Mutating a minibinder against a Rothia thioesterase domain-containing protein

The binder covered a largely hydrophobic surface of this Rothia thioesterase domain-containing protein, comprising an exposed strand, the loop following it and several surrounding helices, with charged residues at the rim. All structures and binding outcomes described here were computed rather than measured.

Target sequence: MPGRAELYKEKIIRSPKEAIQWILEEVWGKVNGDFHLFGHSLGGQLAFHAVSAAVEYGLPLPTTVHISAARPGIKNTHRPIDAQAVTDEEALHLLSTLGGATEKQLANPLWLQRALPLLRDDLTLSRRLTACQGKYFPGHLNLYGGTEDTFVPVELLRGWGEIADSIHLKTYDGGHFYLHETPTAAEDIIRTITHTKP

Starting binder, 90 residues: MKFKVLEFKKKKNSKAYLKILLRIMRLVIMFAFYIDKDGNIRLPISEEMLELQAEEIEEMIENGEDFEDEDGDVTLKDVLEYIKESEEEE

Predicted complex (target, then binder):
């Protein structure tokens, strides 16, 4: 697809507004009663923006919000951060350096042809969500991260405290994909979420 | 992108399926889920990413990798079967 903005409603979500609207429809439009919300990486950014939009629209809020390895937005800045589309080269570099693909996958051109555009578009959306300004969540955020994450360092995770009332941070050994690298992390997070009443 | 929702309300050990999914999702950096008051888990995910994830699970199984929950009740093969069944329901 060339870089032109074409509506692919049934196939592609490319803008922050479209992604947030989709999450609102799929979660808030489908949930019955109280709920907990978790998101990892781009999913964590989407969870934050969705709950922020829910506040603005007067929708019910989840009992707890959980954000894993996600970049916070910038509070109260008038200067946008780089929101340019991620290139295939940038996406490939991140994929190879963060451990998101095996060496076998990186050497497979057919696999890359399928995976790279999806990752590139996700990374572009993540960059654009990070650049969104003036978003705030008047509640508590539960944060999770990998101690060796070079894409979203623990220090950057603390930045969520600038755009929410309060935060609580747990860390685990591992990088951006600490959930894969440290099996007890997923177990501990699921236990935390499921033992917290909606 | 086209999206679907994985729903874990009829499966035994729905938490165990989710734990394994969380451990294997490397390529999928866009995932979120919610847990409602009845303990039902819903995970909205793009169809294209889910297909790639299923292929990665198949490769992991072929390579002899084994991801089990604490009780050993849910395996990578169980998760793969669940993903394939959910694709048929669409």
């Amino acid at each position: 697809m060339p870089g032109r903005a074409e509506l692919y409603k049934e196939k592609i979500i490319r803008s922050p507004k479209e992604a947030i609207q989709w999450i609102l429809e799929e979660v808030w439009g489908k949930v019955n009663g109280d709920f907990h919300l978790f998101g990892h990486s781009l999913g964590g950014q989407l969870a934050f923006h969705a709950v922020s939009a829910a506040v603005e629209y007067g929708l019910p809020l989840p009992t707890t919000v959980h954000i894993s390895a996600a970049r916070p937005g910038i509070k109260n800045t008038h200067r946008p951060i780089d929101a340019q589309a991620v290139t295939d080269e940038e996406a490939l570099h991140l994929l190879s350096t963060l451990g998101g693909a095996t060496e076998k996958q990186l050497a497979n051109p057919l696999w890359l042809q399928r995976a790279l555009p999806l990752l590139r578009d996700d990374l572009t959306l993540s960059r654009r969500l990070t650049a969104c300004q003036g978003k705030y969540f008047p509640g508590h955020l539960n944060l999770y991260g990998g101690t060796e994450d070079t894409f979203v360092p623990v220090e950057l995770l603390r930045g969520w405290g600038e755009i929410a009332d309060s935060i609580h941070l747990k860390t685990y050994d591992g990088g951006h994909f600490y959930l894969h690298e440290t099996p007890t992390a997923a177990e501990d997070i699921i236990r935390t979420i499921t033992h917290t009443k909606p | 992108m086209k999206f679907k929702v994985l729903e874990f309300k009829k499966k035994k050990n729905s938490k165990a399926y989710l734990k394994i999914l969380l451990r294997i999702m490397r390529l999928v950096i866009m995932f979120a889920f919610y847990i409602d008051k009845d303990g039902n888990i819903r995970l909205p995910i793009s169809e294209e990413m889910l297909e790639l994830q299923a292929e990665e699970i198949e490769e992991m199984i072929e390579n002899g990798e084994d991801f089990e929950d604490e009780d050993g009740d849910v395996t990578l093969k169980d998760v793969l079967e669940y993903i394939k069944e959910s694709e048929e329901e669409e």

Each trial mutated the incumbent, the best design up to that point, and was compared with it.

1. In the binder's second strand, A32 only grazed target F38, G39 and G43. Carrying A32->M, the binder was predicted to bind better than the starting design, and it became the incumbent. Methionine reached target I23 and A47, suggesting that its flexible, nonpolar chain filled space that alanine had left empty.

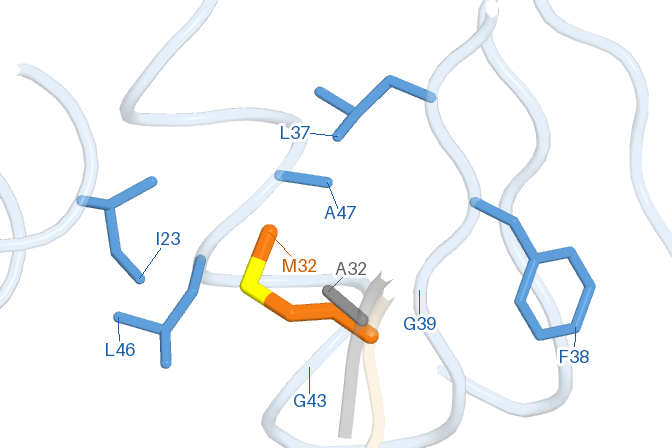
A32->M beside target I23, L37 and A47, with the old side chain gray, the new one orange and the target's residues blue. Only one of the repeated predictions is pictured each time, with dashes for its possible hydrogen bonds; some don't hold up in repeat predictions, and the text doesn't count them.

2. In K4->I + I35->H + P44->N + M49->L, K4 had no stable contact, I35 paired with the backbone of target H36, and P44 and M49 touched target W22 and L118, respectively. The set was computed to destabilize binding and was dropped. Those contacts survived, and H35 added target T194. Binder K19 lost a salt bridge to target E187, but the contacts implicated no particular mutation.

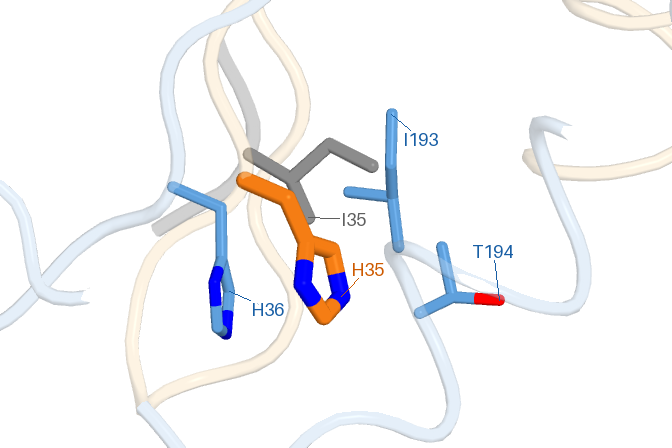
I35->H with target H36, I193 and T194.

3. R26->S + M32->F replaced a loop arginine touching target G100 and H180, and the methionine against target I23 and A47. Predicted binding remained comparable, so the incumbent stood. S26 gave up H180 but hydrogen-bonded to the G100 backbone, while F32 added target V27 and L37. The pocket apparently accepted an aromatic ring, although a gain and a loss could have cancelled.

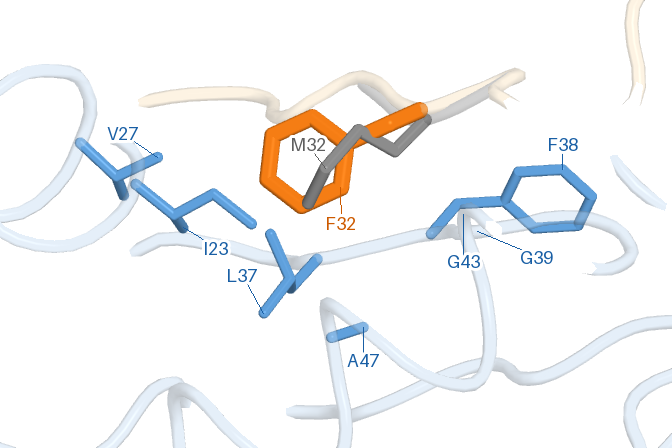
M32->F among target I23, V27, L37 and A47.

4. Before L27->F + F33->H + D38->S + E47->T, loop residue L27 touched target W111, strand residue F33 lay against target F38 and I193, and the other two had no lasting partners. The variant was modelled as impaired in binding and was discarded. The binder shifted, F27 added target G100, and H33 kept its backbone pairing but lost I193. A more polar ring may have suited that hydrophobic patch poorly.

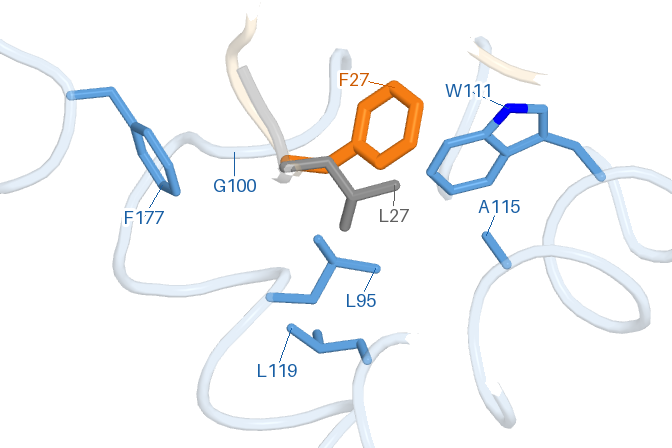
L27->F near target G100 and W111.

5. K19->A + L27->G removed a first-helix lysine, which touched target I190 and formed a salt bridge with target E187, and the leucine against target W111. The predicted effect on binding was stabilizing, and both mutations were carried forward. A19 still touched E187, G27 scarcely met the target, and binder E70 gained a backbone hydrogen bond to E187. Glycine may have eased the loop's conformation, but its contribution was not isolated.

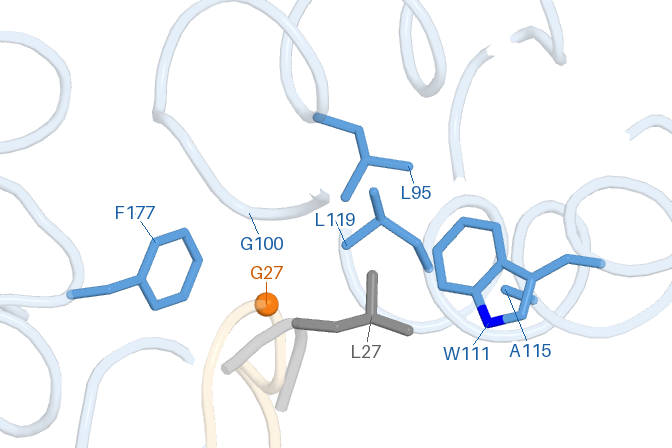
L27->G near target G100, W111, L119 and F177.

6. F3->I + L22->I + L52->R + E55->L involved F3 on target I13 and W22, L22 on target A186 and I190, and two second-helix residues, L52 on target R114 and A115 and E55 in a salt bridge with R114. Computed binding stayed about level, and the incumbent was retained. I22 added target L179, whereas I3 lost I13, R52 kept only A115, and the salt bridge disappeared. These rim contacts seemed dispensable, unless gains elsewhere masked their loss.

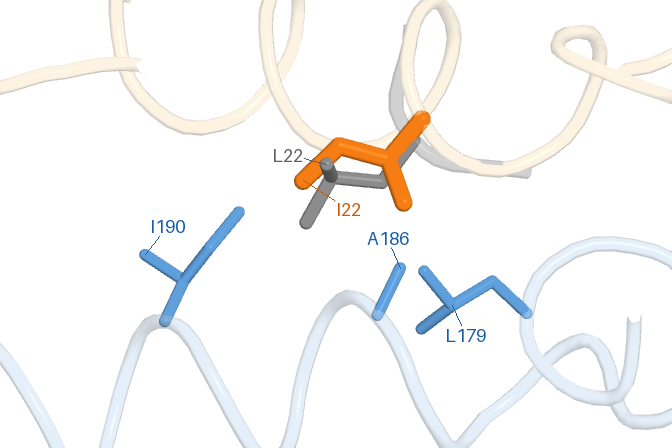
L22->I with target L179, A186 and I190.

7. I29->W + M32->Y + P44->M + E59->P altered a central loop residue, I29, which lay among target L119, L123 and F177 and bonded to the backbone of target L42 and G43. M32 touched target I23 and A47, P44 touched target W22, and E59 formed a salt bridge with target K104. With these mutations the binder was expected to bind less well, and none was kept. The pose shifted, W29 moved toward target W111 without the L42 and G43 bonds, Y32 lost A47, and the salt bridge vanished. Tryptophan was plausibly too bulky, though a helix-disrupting proline could also have contributed.

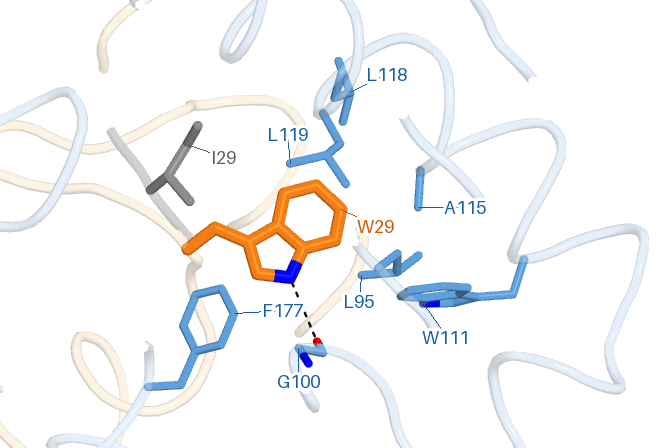
I29->W among target G100, W111, L119 and F177.

8. E48->R + L52->I changed second-helix residues resting on target L118 and on target R114 and A115, respectively. The pair was predicted to be neutral and was not adopted. Both positions kept their partners, and I52 added target W111. Tolerance of the charge reversal suggested that position 48 offered mainly the aliphatic part of its side chain.

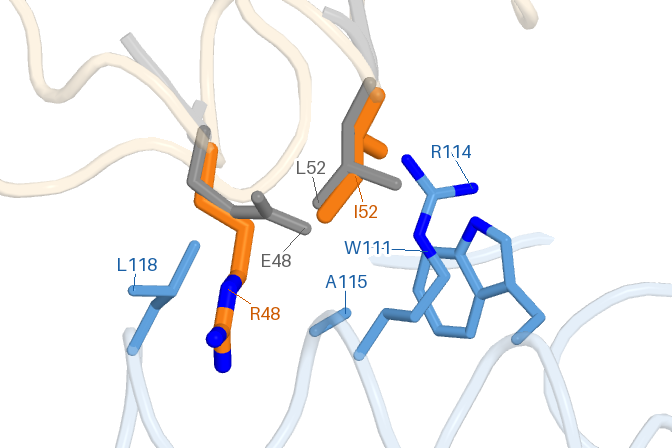
L52->I + E48->R facing target W111, R114, A115 and L118.

9. M32->R replaced only the strand methionine that reached target I23 and A47. Predicted binding deteriorated sharply, and methionine stayed. Arginine touched target W22 and I23 but lost A47. The likely cost was placing a charge in a nonpolar pocket with no acidic partner.

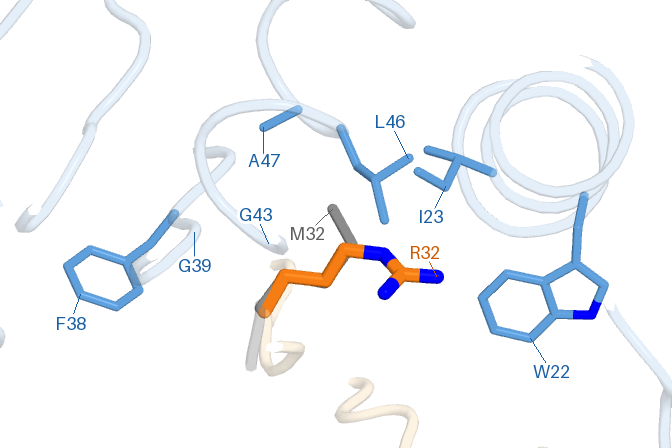
M32->R near target W22, I23 and A47.

10. In L22->R + R23->L + E59->D + E70->R, L22 touched target A186 and I190, while R23 touched target P183 and made a backbone hydrogen bond to target H180. E59 and E70 formed salt bridges with target K104 and R191, respectively. Binding was modelled as weaker than the incumbent's, and the set was rejected. R22 left its hydrophobic patch and took over the H180 bond, and L23 barely reached the target. D59 kept its bridge, while R70 paired with target E187 but faced the like charge of R191. Lost packing along the first helix was one plausible cause.

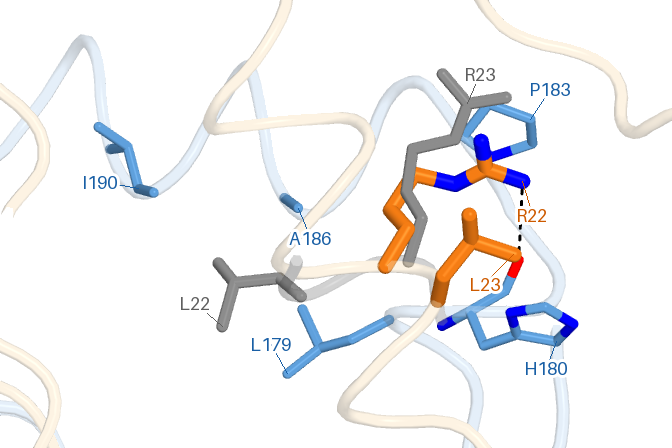
L22->R + R23->L near target H180, P183, A186 and I190.

11. L22->M + R26->K + I29->L + F31->W acted on L22, against target A186 and I190, and on three loop residues: R26 by target G100 and H180, I29 among target L119, L123 and F177, and F31 on target H40. The combination was computed to stabilize binding and became the incumbent. M22 added target F38, L179 and I189, and W31 also reached F38 and L179. K26 touched F177, and L29 preserved the backbone bonds to target L42 and G43. Fuller packing around F38 and L179 probably helped, although no mutation was tested alone.

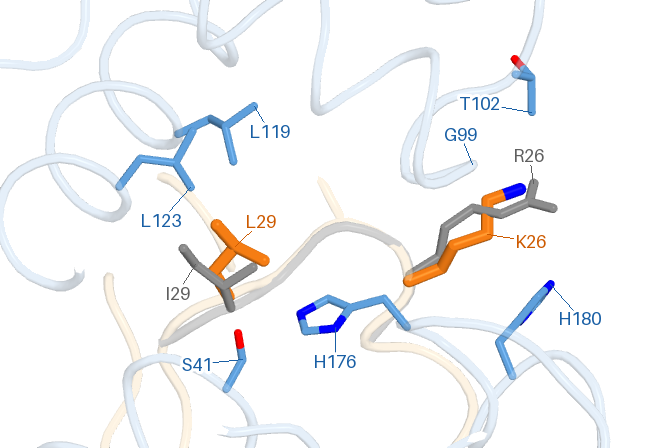
I29->L + R26->K near target S41, L119, L123 and H180.

12. F3->L replaced the first-strand ring lying on target I13 and W22. Predicted binding remained much the same, and phenylalanine was retained. Leucine kept both partners, suggesting that this peripheral site did not need an aromatic residue.

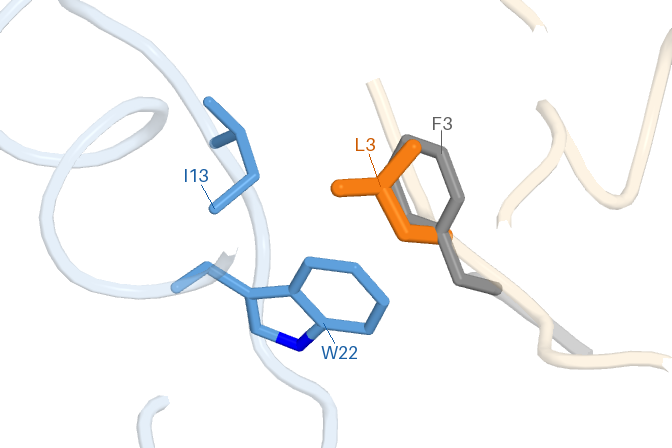
F3->L with target I13 and W22.

13. Before M30->G + Y34->M, loop residue M30 lay on target L42 and L46, while strand residue Y34 touched target V27, V31 and L37 and hydrogen-bonded to the backbone of target E26. Carrying both mutations, the binder was predicted to be severely impaired, and they were discarded. G30 made only glancing contacts, and M34 kept the valines but lost L37 and the hydrogen bond. Either the vacated space or the missing phenol group could have explained the result.

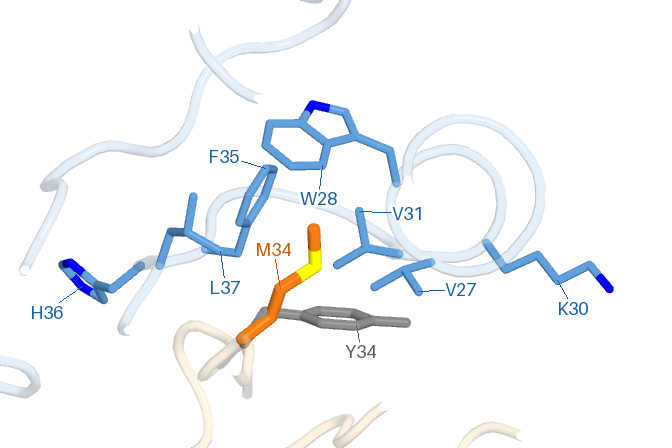
Y34->M among target V27, W28, V31 and F35.

14. In G27->W + L29->F + F33->V + L52->I, G27 hardly touched the target, L29 sat among target L119, L123 and F177, F33 lay on target F38 and I193, and L52 met target R114 and A115. The modelled effect on binding was destabilizing, so the incumbent stood. W27 reached target L95 and W111, but F29 lost L123 and the backbone bond to target G43, V33 kept only its backbone pairing, and I52 lost A115. As in trials 4 and 7, aromatic bulk at 27 or 29 may have distorted the loop's fit.

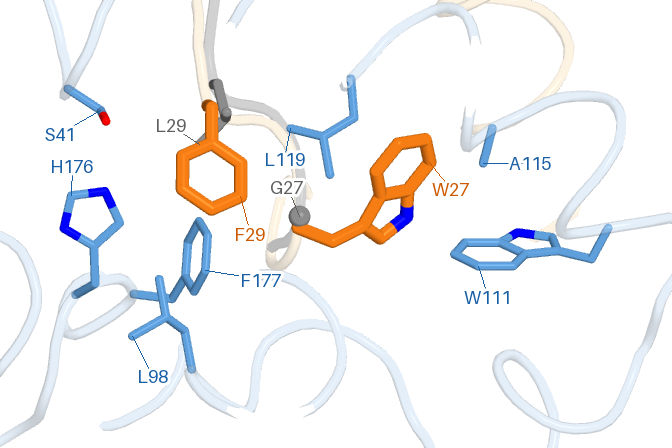
L29->F + G27->W among target L98, W111, L119 and F177.

15. I35->L changed a strand residue that bonded to target H36 through its backbone. Computed binding remained comparable, and isoleucine stayed. Leucine preserved the bond and added some packing on H36, consistent with a position that contributed mostly through its main chain.

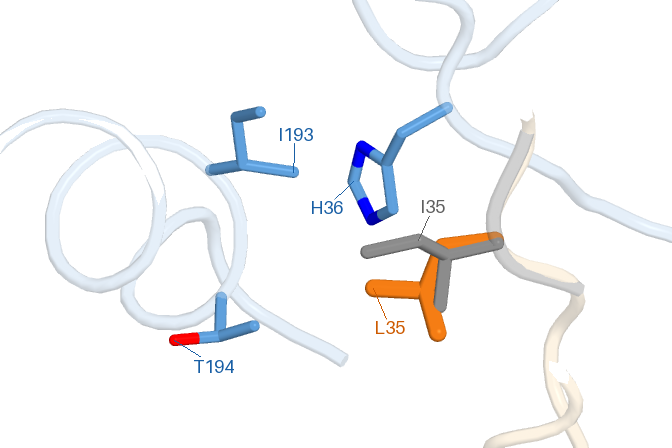
I35->L with target H36, I193 and T194.

16. R23->V replaced the first-helix arginine that touched target P183 and made a backbone hydrogen bond to target H180. The binder was predicted to bind less well, and arginine was kept. Valine found no stable partner, binder M22 took over the H180 bond, and binder K15 lost target I190 and T194. As with leucine in trial 10, the shorter side chain apparently failed to hold this helix in place.

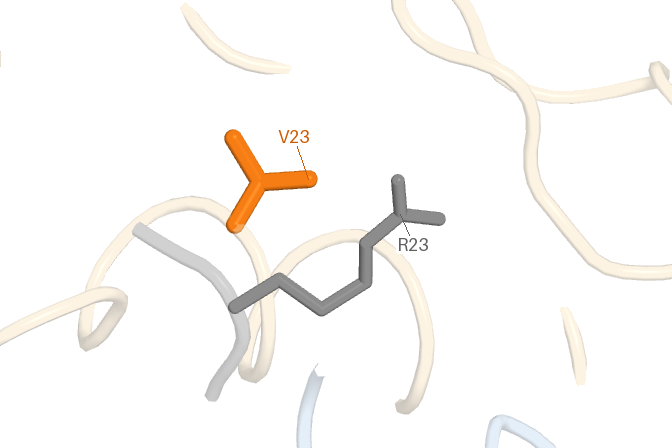
R23->V with the old binder superimposed on the new pose, no target residue being close enough to draw.

The best design came from trial 11 and carried K19->A + L22->M + R26->K + L27->G + I29->L + F31->W + M32->M in place of the original alanine. Its interface was modelled with confidence, and its predicted binding was far better than at the start.

Final binder: MKFKVLEFKKKKNSKAYLAILMRIMKGVLMWMFYIDKDGNIRLPISEEMLELQAEEIEEMIENGEDFEDEDGDVTLKDVLEYIKESEEEE

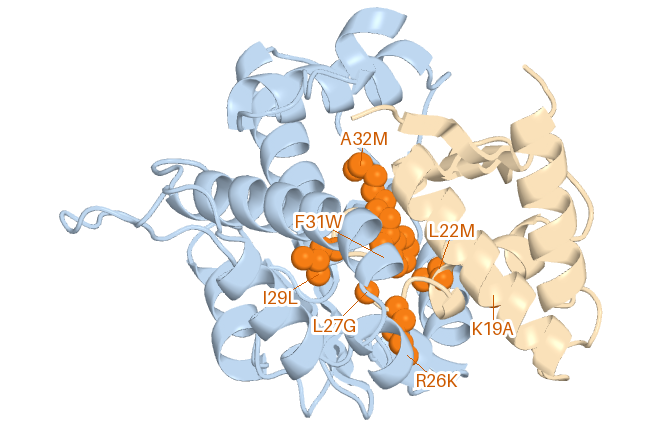
The final complex, with the target pale blue, the binder pale orange and side chains differing from the start as orange spheres.

The predictions favored a binder whose residues 29 to 37 followed the target's exposed strand and loop, hydrogen-bonding to the backbone between target D34 and G43. The clearest preference was for an uncharged, hydrophobic residue at binder position 32, such as methionine reaching target I23 and A47. A long side chain at 23, arginine here, was also favored against target P183.

Evidence from combined mutations was less certain. It favored methionine at 22 and tryptophan at 31 around target F38 and L179, glycine at 27, and leucine at 29 by target L119 and L123. It also supported keeping binder M30 on target L42 and L46, F33 on target F38 and I193, and Y34 by target V27. Binder positions 3, 35, 48 and 52 tolerated substitution. The predictions argued against positive charge at 32 and perhaps 22, large rings at 27 or 29, and trimming the side chains at 23, 30, 33 or 34.